Student: An arginine on one of the target's helices meets three antibody aspartates at once. The target is a tail protein from an unclassified Caudoviricetes phage, and the binder is an antibody Fv.

Target: METKVKFVEMMSRLLDTDNIYYEMIPEDNKIFPAFAYIFDDQQSTNEIKGSPQNQLILVSFDIATKSVDDLDAIQCKLLSLSGKRNRWFQLVQVVSQADGGTNIETQGDIVTALASITLYS

Starting Fv: VH: QVQLQESGPGLVKPSETLSLTCTVSGGSDGYAFYSWVRQPPGKGLEWIGYIDDSGLAVYNPSLKSRLTISVDMSKSQFSLTLSSATAADTAVYYCARGGLLDGVWVLDYWGQGTLVTVSS VL: DIVMTQSPLSLPVTPGEPASISCRSSQSLLDDDDDNLLAWYLQKPGQSPQLLIYLASKRDSGVPDRFSGSGSGTDFTLKISRVEAEDVGVYYCMQKLEPPLTFGQGTRLEIK

Modelled complex:
């Protein structure tokens, strides 16, 4: 099974939601939490003689919630992925998490963050 | 709710390219990918391949050399082309959506199917 | 390729009685989360396939509870506790552990 599809399944299970979008969360989205991901293409290198190419995939993972407490809970779940290995991923690393801004009262209380996730497959 | 509709020529001559389009309407938000499955008359189901919103495609190896699946998100359409058609490609062709259910994908919505006959 | 083998291929059933369909895979369908990546579909006459069971045992929304799935690893069963006339059609198991996605040959359920 393609590694990218398995990433989305893993995130859906971890976060207990199907509200995950490619590239950006729709502007008319009303359901929270909501997430978006994008896979950055990475150049593969053959650093091991006689082995298949190693693949490094960088994922930008956007988070939108209605509260800081929910954001904190989500960020803890994401950190629990660091060091994960299975048949689909040789290693998963959560590289960084940074808070975004909040929309103030005229637009609702949306709390955002960005996570950088590295997949070795 | 999500509806899928296959369209394309019902008759294709041998050695020509079979081309189909699936139009998706009434969709909900969220992750999805789109699959083609075919069924020769009186026979079972054969998976052709799938493509997601990013344009990532995975093909059945038995068809890969002749097969292209593409997506046009601006039109909510995805397409199948199968070159060098033979009589063995005669089948009902379905498009189906792969959506998430309990954190795993499933083919949960199917089009009604369109028969493509490869004949002189 | 993972080969999916169904039995029986033809299943005549008296209305109101139970039915059972077997599906075996050439290799285990367990993933790393111990989920069995197997689905069951029903194709009623003249219709496209519809999802019945996913993850070997979970019913899709709107599927009557007379349908149940069980099994693990390589051996799976779909049961219908009381067959109704609307259950007529061809039942397929499908594995989604790895591409190419593969279906069983189908089991034709008919009312006798």
């Amino acid at each position: 099974m393609e590694t990218k599809v398995k990433f989305v399944e893993m995130m859906s299970r971890l976060l207990d939601t199907d509200n995950i979008y490619y590239e950006m969360i729709p502007e008319d989205n009303k359901i929270f939490p909501a997430f978006a991901y994008i896979f950055d293409d990475q150049q593969s290198t053959n650093e091991i003689k006689g082995s298949p190419q190693n693949q490094l995939i960088l994922v930008s993972f956007d988070i939108a919630t209605k509260s800081v407490d929910d954001l904190d809970a989500i960020q803890c779940k994401l950190l629990s992925l660091s060091g994960k290995r299975n048949r689909w991923f040789q290693l998963v690393q959560v590289v960084s998490q940074a808070d975004g801004g909040t929309n103030i009262e005229t637009q609702g209380d949306i709390v955002t963050a960005l996570a950088s996730i590295t997949l070795y497959s | 709710q999500v509806q899928l509709q296959e369209s394309g020529p019902g008759l294709v001559k041998p050695s020509e390219t079979l081309s189909l389009t699936c139009t998706v309407s009434g969709g909900s938000d969220g992750y999805a990918f789109y699959s083609w499955v075919r069924q020769p008359p009186g026979k079972g189901l054969e998976w052709i391949g799938y493509i997601d919103d990013s344009g990532l495609a995975v093909y059945n190896p038995s068809l890969k050399s002749r097969l292209t699946i593409s997506v046009d998100m601006s039109k909510s359409q995805f397409s199948l082309t199968l070159s060098s058609a033979t009589a063995a490609d005669t089948a009902v062709y379905y498009c189906a959506r792969g959506g998430l259910l309990d954190g795993v994908w499933v083919l949960d919505y199917w089009g009604q199917g369109t028969l493509v006959t490869v004949s002189s | 390729d993972i080969v999916m083998t169904q039995s029986p291929l033809s299943l005549p059933v008296t209305p109101g009685e139970p039915a059972s369909i077997s599906c075996r895979s050439s290799q285990s369908l367990l993933d790393d989360d111990d989920d069995n990546l197997l689905a069951w579909y029903l194709q009623k006459p003249g219709q496209s396939p519809q999802l019945l069971i996913y993850l070997a045992s979970k019913r899709d929304s709107g599927v009557p509870d007379r349908f149940s799935g069980s099994g693990s690893g390589t051996d799976f069963t779909l049961k219908i506790s009381r067959v109704e006339a609307e259950d007529v059609g061809v039942y397929y198991c499908m594995q989604k552990l790895e591409p190419p996605l593969t279906f069983g040959q189908g089991t034709r359920l008919e009312i006798k």

Tutor: That is target Arg13, salt-bridged to light-chain Asp31, Asp33 and Asp35, numbering sequentially along each chain. Nothing here is measured in a lab; structures and effects alike are computed.

Student: What does heavy-chain D29R do in CDR-H1?

Tutor: Predicted binding stays about the same. The aspartate only grazes target Tyr21, and the arginine finds no lasting partner. The starting design remains the template.

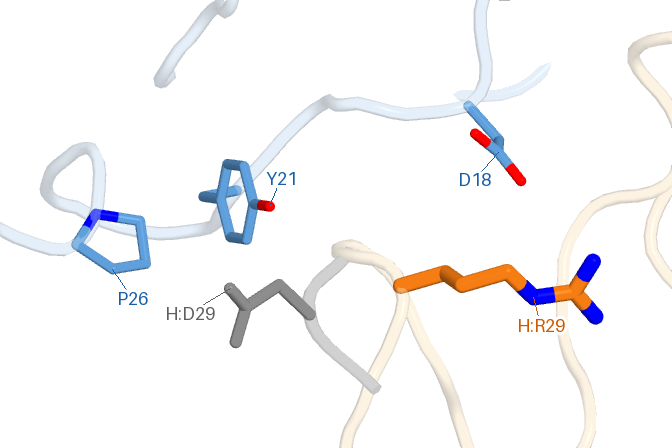
Heavy-chain D29R near target Asp18, Tyr21 and Pro26, with the old side chain gray, the new one orange and target residues blue. Here and below, any dashes link polar atoms that lie close in one sampled model; the discussion ignores those that don't recur across predictions.

Student: What about heavy-chain D53V and L56R with light-chain D31Q and D32R?

Tutor: This candidate is predicted to bind worse and is dropped. Heavy-chain Asp53 and Leu56 lie against target Tyr22 and Lys4, while light-chain Asp31 and Asp32 engage target Arg13 and Arg87. The candidate has no reliable pose. Removing acids and adding arginines beside basic residues may be the trouble, but no single swap can be blamed.

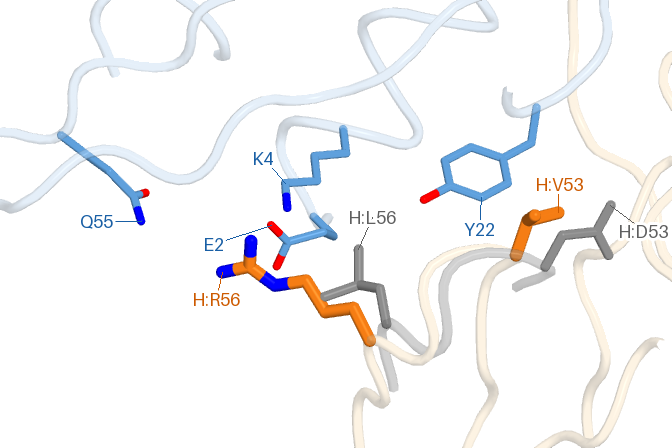
Heavy-chain L56R and D53V, laid onto the earlier pose, with target Glu2, Lys4, Tyr22 and Gln55.

Student: And heavy-chain L100Q, in CDR-H3?

Tutor: It is expected to reduce affinity, so the template stands. Leucine rests against target Asp18, whereas the glutamine candidate cannot be placed with confidence. The spot may need a nonpolar side chain despite the nearby charge.

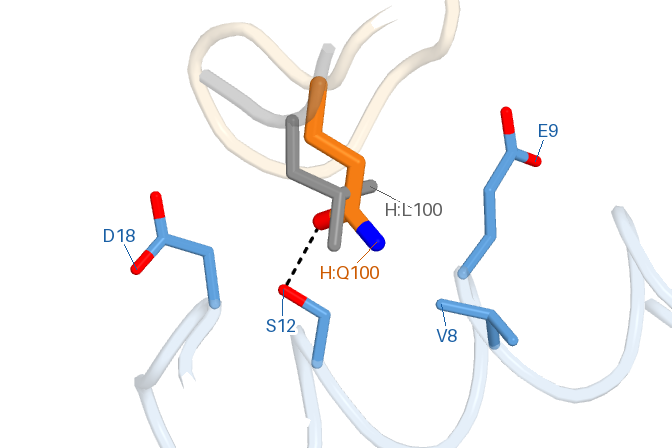
Heavy-chain L100Q with target Val8, Glu9, Ser12 and Asp18.

Student: How does heavy-chain W105V fare in the same loop?

Tutor: That swap is predicted to strengthen binding and enters the template. Tryptophan's contact is a backbone hydrogen bond to target Glu9; valine keeps it and also packs against that residue. Heavy-chain Leu100 gains contact with target Val8, Glu9 and Ser12, suggesting that less bulk lets the loop settle onto the helix.

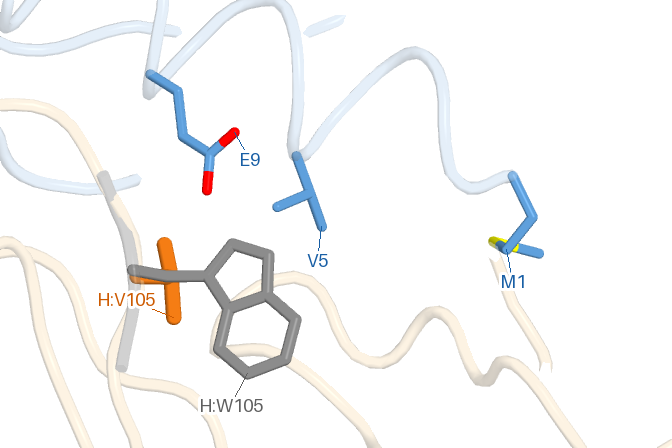
Heavy-chain W105V with target Met1, Val5 and Glu9.

Student: Take heavy-chain D29S and L56Y with light-chain D32E and L97P.

Tutor: Expected affinity hardly moves, and neither does the template. Heavy-chain Tyr56 adds a hydrogen bond to the target Met1 backbone, and light-chain Glu32 keeps the one to the target Arg87 backbone. However, light-chain Pro97 loses leucine's packing on Arg87, and heavy-chain Ser29 merely brushes target Asp18. Gains and losses may cancel.

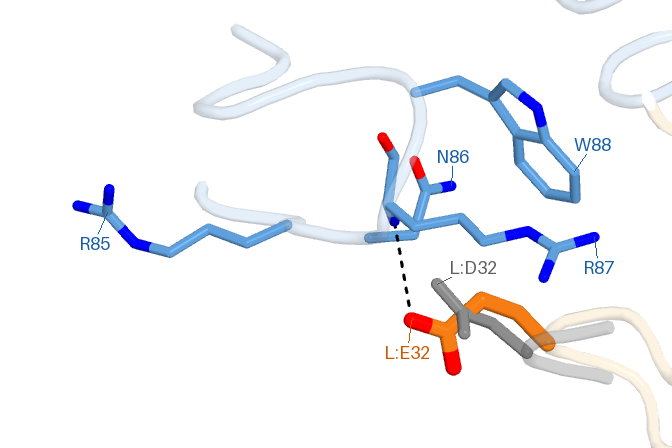
Light-chain D32E with target Arg85, Asn86, Arg87 and Trp88.

Student: What happens with heavy-chain D29T, G30H and Y31W plus light-chain L30Y?

Tutor: The set is computed to be unfavorable and is left behind. Heavy-chain Thr29 still skims target Tyr21, while hydrogen bonds appear from heavy-chain His30 to the target Asp18 backbone, heavy-chain Trp31 to target Tyr37, and the light-chain Tyr30 backbone to target Arg87. Yet heavy-chain Leu100 loses target Val8, and light-chain Asp31 loses target Trp88. Perhaps the larger rings shift the fit.

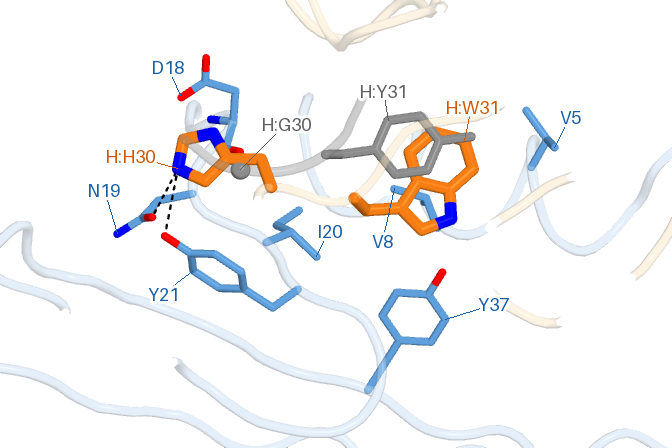
Heavy-chain Y31W and G30H with target Val5, Val8, Asp18, Asn19, Ile20, Tyr21 and Tyr37.

Student: And light-chain L97Y, in CDR-L3?

Tutor: It is level with the template by the score and is not kept. Tyrosine lies against target Arg87 as leucine does, while packing on target Val5 and Trp88 slips elsewhere.

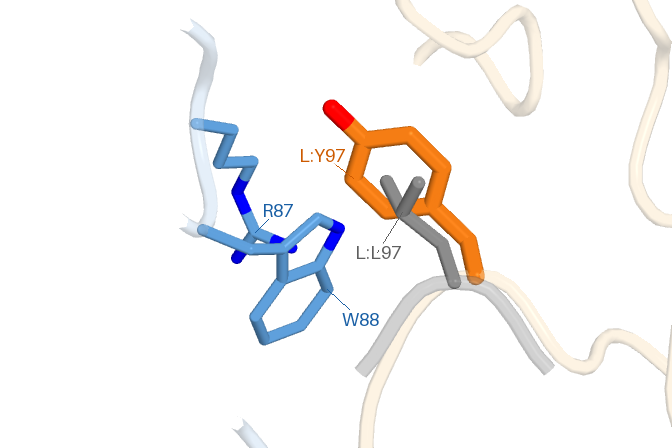
Light-chain L97Y with target Arg87 and Trp88.

Student: What does heavy-chain D29R do on the current template?

Tutor: Here it is expected to enhance affinity, and it is carried forward. Both side chains only graze target Tyr21, so the contacts don't explain the gain. The same swap was neutral before heavy-chain W105V, so its effect may depend on the background.

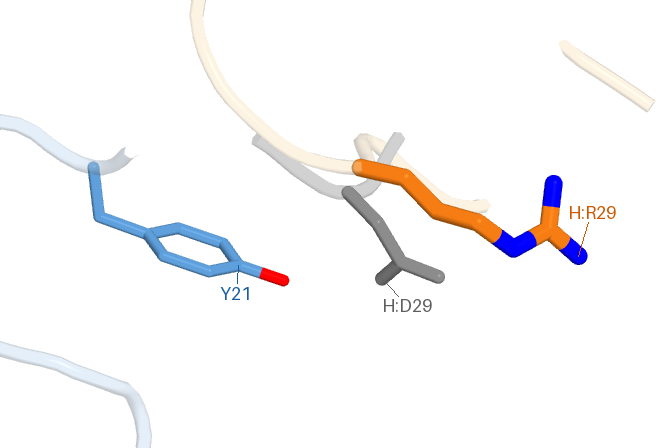
Heavy-chain D29R with target Tyr21.

Student: How about heavy-chain G30R next door?

Tutor: Predicted binding is essentially unchanged, so glycine stays. It makes only glancing contacts, whereas arginine forms a salt bridge with target Asp18, hydrogen-bonds to Asn19 and packs on Tyr21. The cost of immobilizing and desolvating a long charged side chain may offset those contacts.

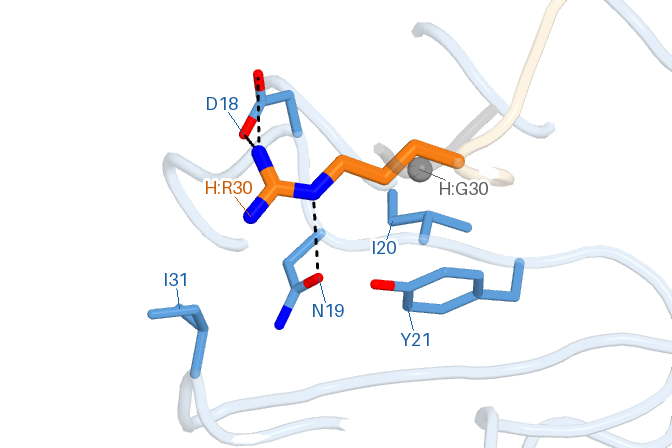
Heavy-chain G30R with target Asp18, Asn19, Ile20, Tyr21 and Ile31.

Student: What comes of heavy-chain L100W?

Tutor: The candidate is predicted to bind far worse and is discarded. Tryptophan keeps leucine's contacts with target Glu9, Ser12 and Asp18 and adds Val8. But heavy-chain Gly103 loses its backbone hydrogen bond to target Arg13, and heavy-chain Val105 stops packing on Glu9. The ring probably props the loop away from the helix.

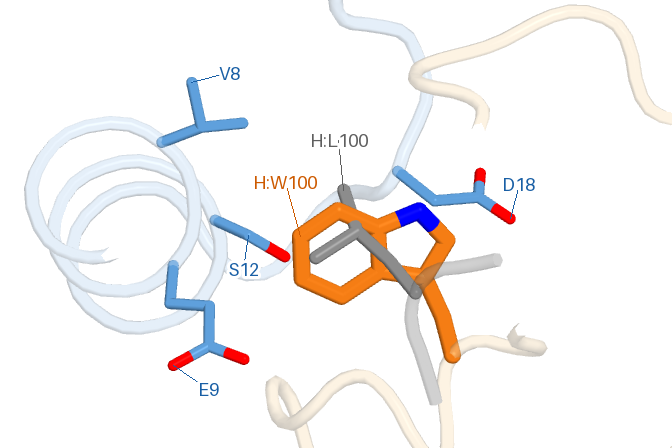
Heavy-chain L100W with target Val8, Glu9, Ser12 and Asp18.

Student: And heavy-chain L100V?

Tutor: A large drop in affinity is expected, so leucine stays. Valine scarcely reaches target Val8, Ser12 and Asp18, and loses Glu9. Being nonpolar seems insufficient without the right length and shape.

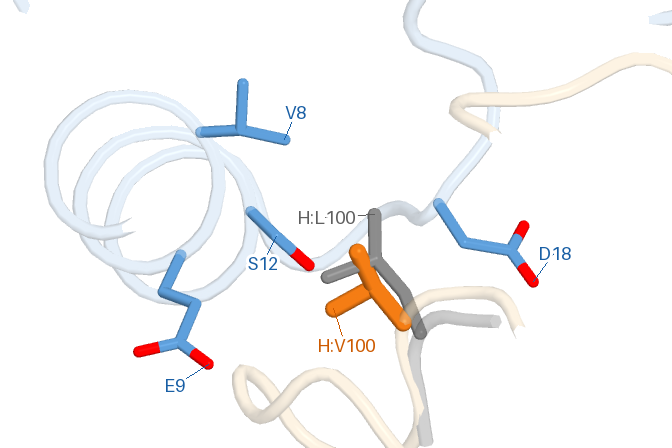
Heavy-chain L100V with target Val8, Glu9, Ser12 and Asp18.

Student: Consider heavy-chain Y50F and S54T with light-chain D33Y and D35N.

Tutor: Together they are predicted to weaken binding greatly, and none is kept. The heavy-chain swaps preserve packing on target Val5 and Tyr22. The light-chain swaps replace two salt bridges to target Arg13 with tyrosine packing and a faint asparagine contact. Lost charge pairing is the likeliest cause, though it is not isolated.

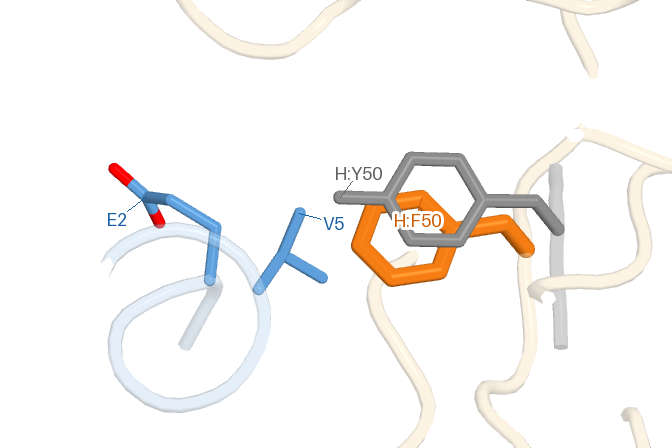
Heavy-chain Y50F with target Glu2 and Val5.

Student: What about heavy-chain G30A and A57I with light-chain K58N and P99T?

Tutor: This candidate is superior by the score and becomes the template. Heavy-chain Ala30 packs on target Tyr21, which glycine only brushed, and light-chain Thr99 reaches target Met1, unlike proline. The other two positions make no steady contact before or after. Elsewhere, heavy-chain Arg29 settles on Tyr21, heavy-chain Ser54 meets target Phe39, and light-chain Asp33 pairs with target Lys84, although light-chain Asp32 loses packing on target Arg87. The credit belongs to the group.

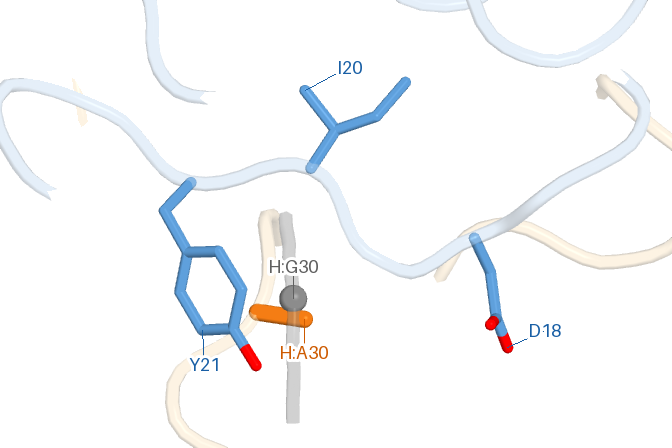
Heavy-chain G30A with target Asp18, Ile20 and Tyr21.

Student: How does heavy-chain L100D fare?

Tutor: It is computed to be strongly unfavorable and is rejected. Leucine covers target Val8, Glu9, Ser12 and Asp18; with aspartate, no trustworthy pose emerges. A short acid would plausibly lose that packing and repel Glu9 and Asp18.

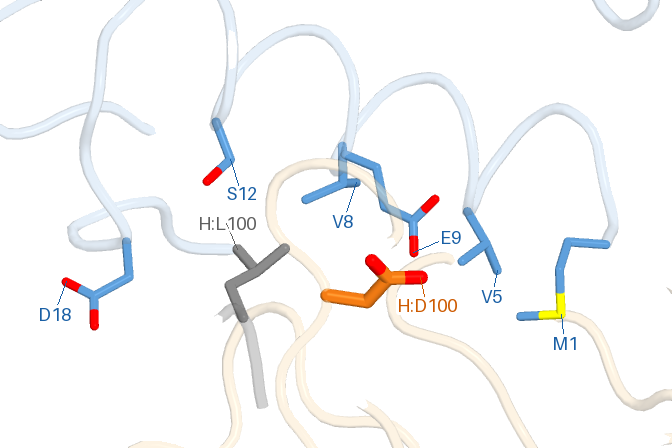
Heavy-chain L100D, laid onto the earlier pose, with target Met1, Val5, Val8, Glu9, Ser12 and Asp18.

Student: And heavy-chain D53N, in CDR-H2?

Tutor: Expected affinity is about the same, so the template holds. Either side chain just skims target Tyr22, suggesting this charge matters little, though heavy-chain Leu100 loses contact with target Val8.

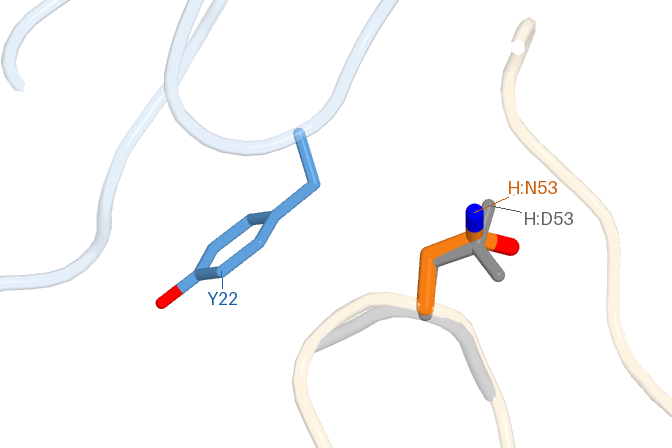
Heavy-chain D53N with target Tyr22.

Student: Which design is best overall?

Tutor: The one with heavy-chain D29R, G30A, A57I and W105V and light-chain K58N and P99T. It is predicted to bind far better than the start, with moderate confidence in the modelled interface.

Final Fv: VH: QVQLQESGPGLVKPSETLSLTCTVSGGSRAYAFYSWVRQPPGKGLEWIGYIDDSGLIVYNPSLKSRLTISVDMSKSQFSLTLSSATAADTAVYYCARGGLLDGVVVLDYWGQGTLVTVSS VL: DIVMTQSPLSLPVTPGEPASISCRSSQSLLDDDDDNLLAWYLQKPGQSPQLLIYLASNRDSGVPDRFSGSGSGTDFTLKISRVEAEDVGVYYCMQKLETPLTFGQGTRLEIK

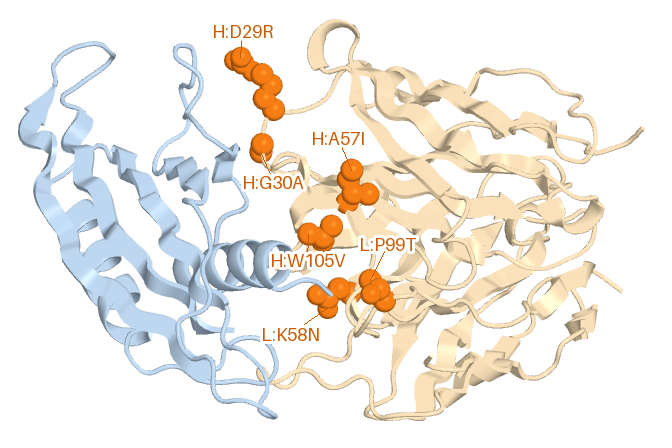
The final complex, target pale blue and binder pale orange, with side chains that differ from the start as orange spheres.

Student: So what does this target want?

Tutor: On the target helix, the predictions favor leucine at heavy-chain 100, covering Val8, Glu9, Ser12 and Asp18, and compact valine at heavy-chain 105. They favor keeping acidic light-chain Asp32, Asp33 and Asp35 toward target Arg13, Lys84 and Arg87, with light-chain Lys96 paired to target Glu9.

The favored design also sets heavy-chain Tyr31 against target Val8 and Tyr37, and heavy-chain Arg29 and Ala30 on target Tyr21, with the arginine reaching target Asp28. The predictions argue against glutamine, aspartate, valine or tryptophan at heavy-chain 100 and, less directly, against stripping acids from CDR-L1. Extra hydrogen bonds or salt bridges at the rim do not by themselves promise better predicted binding.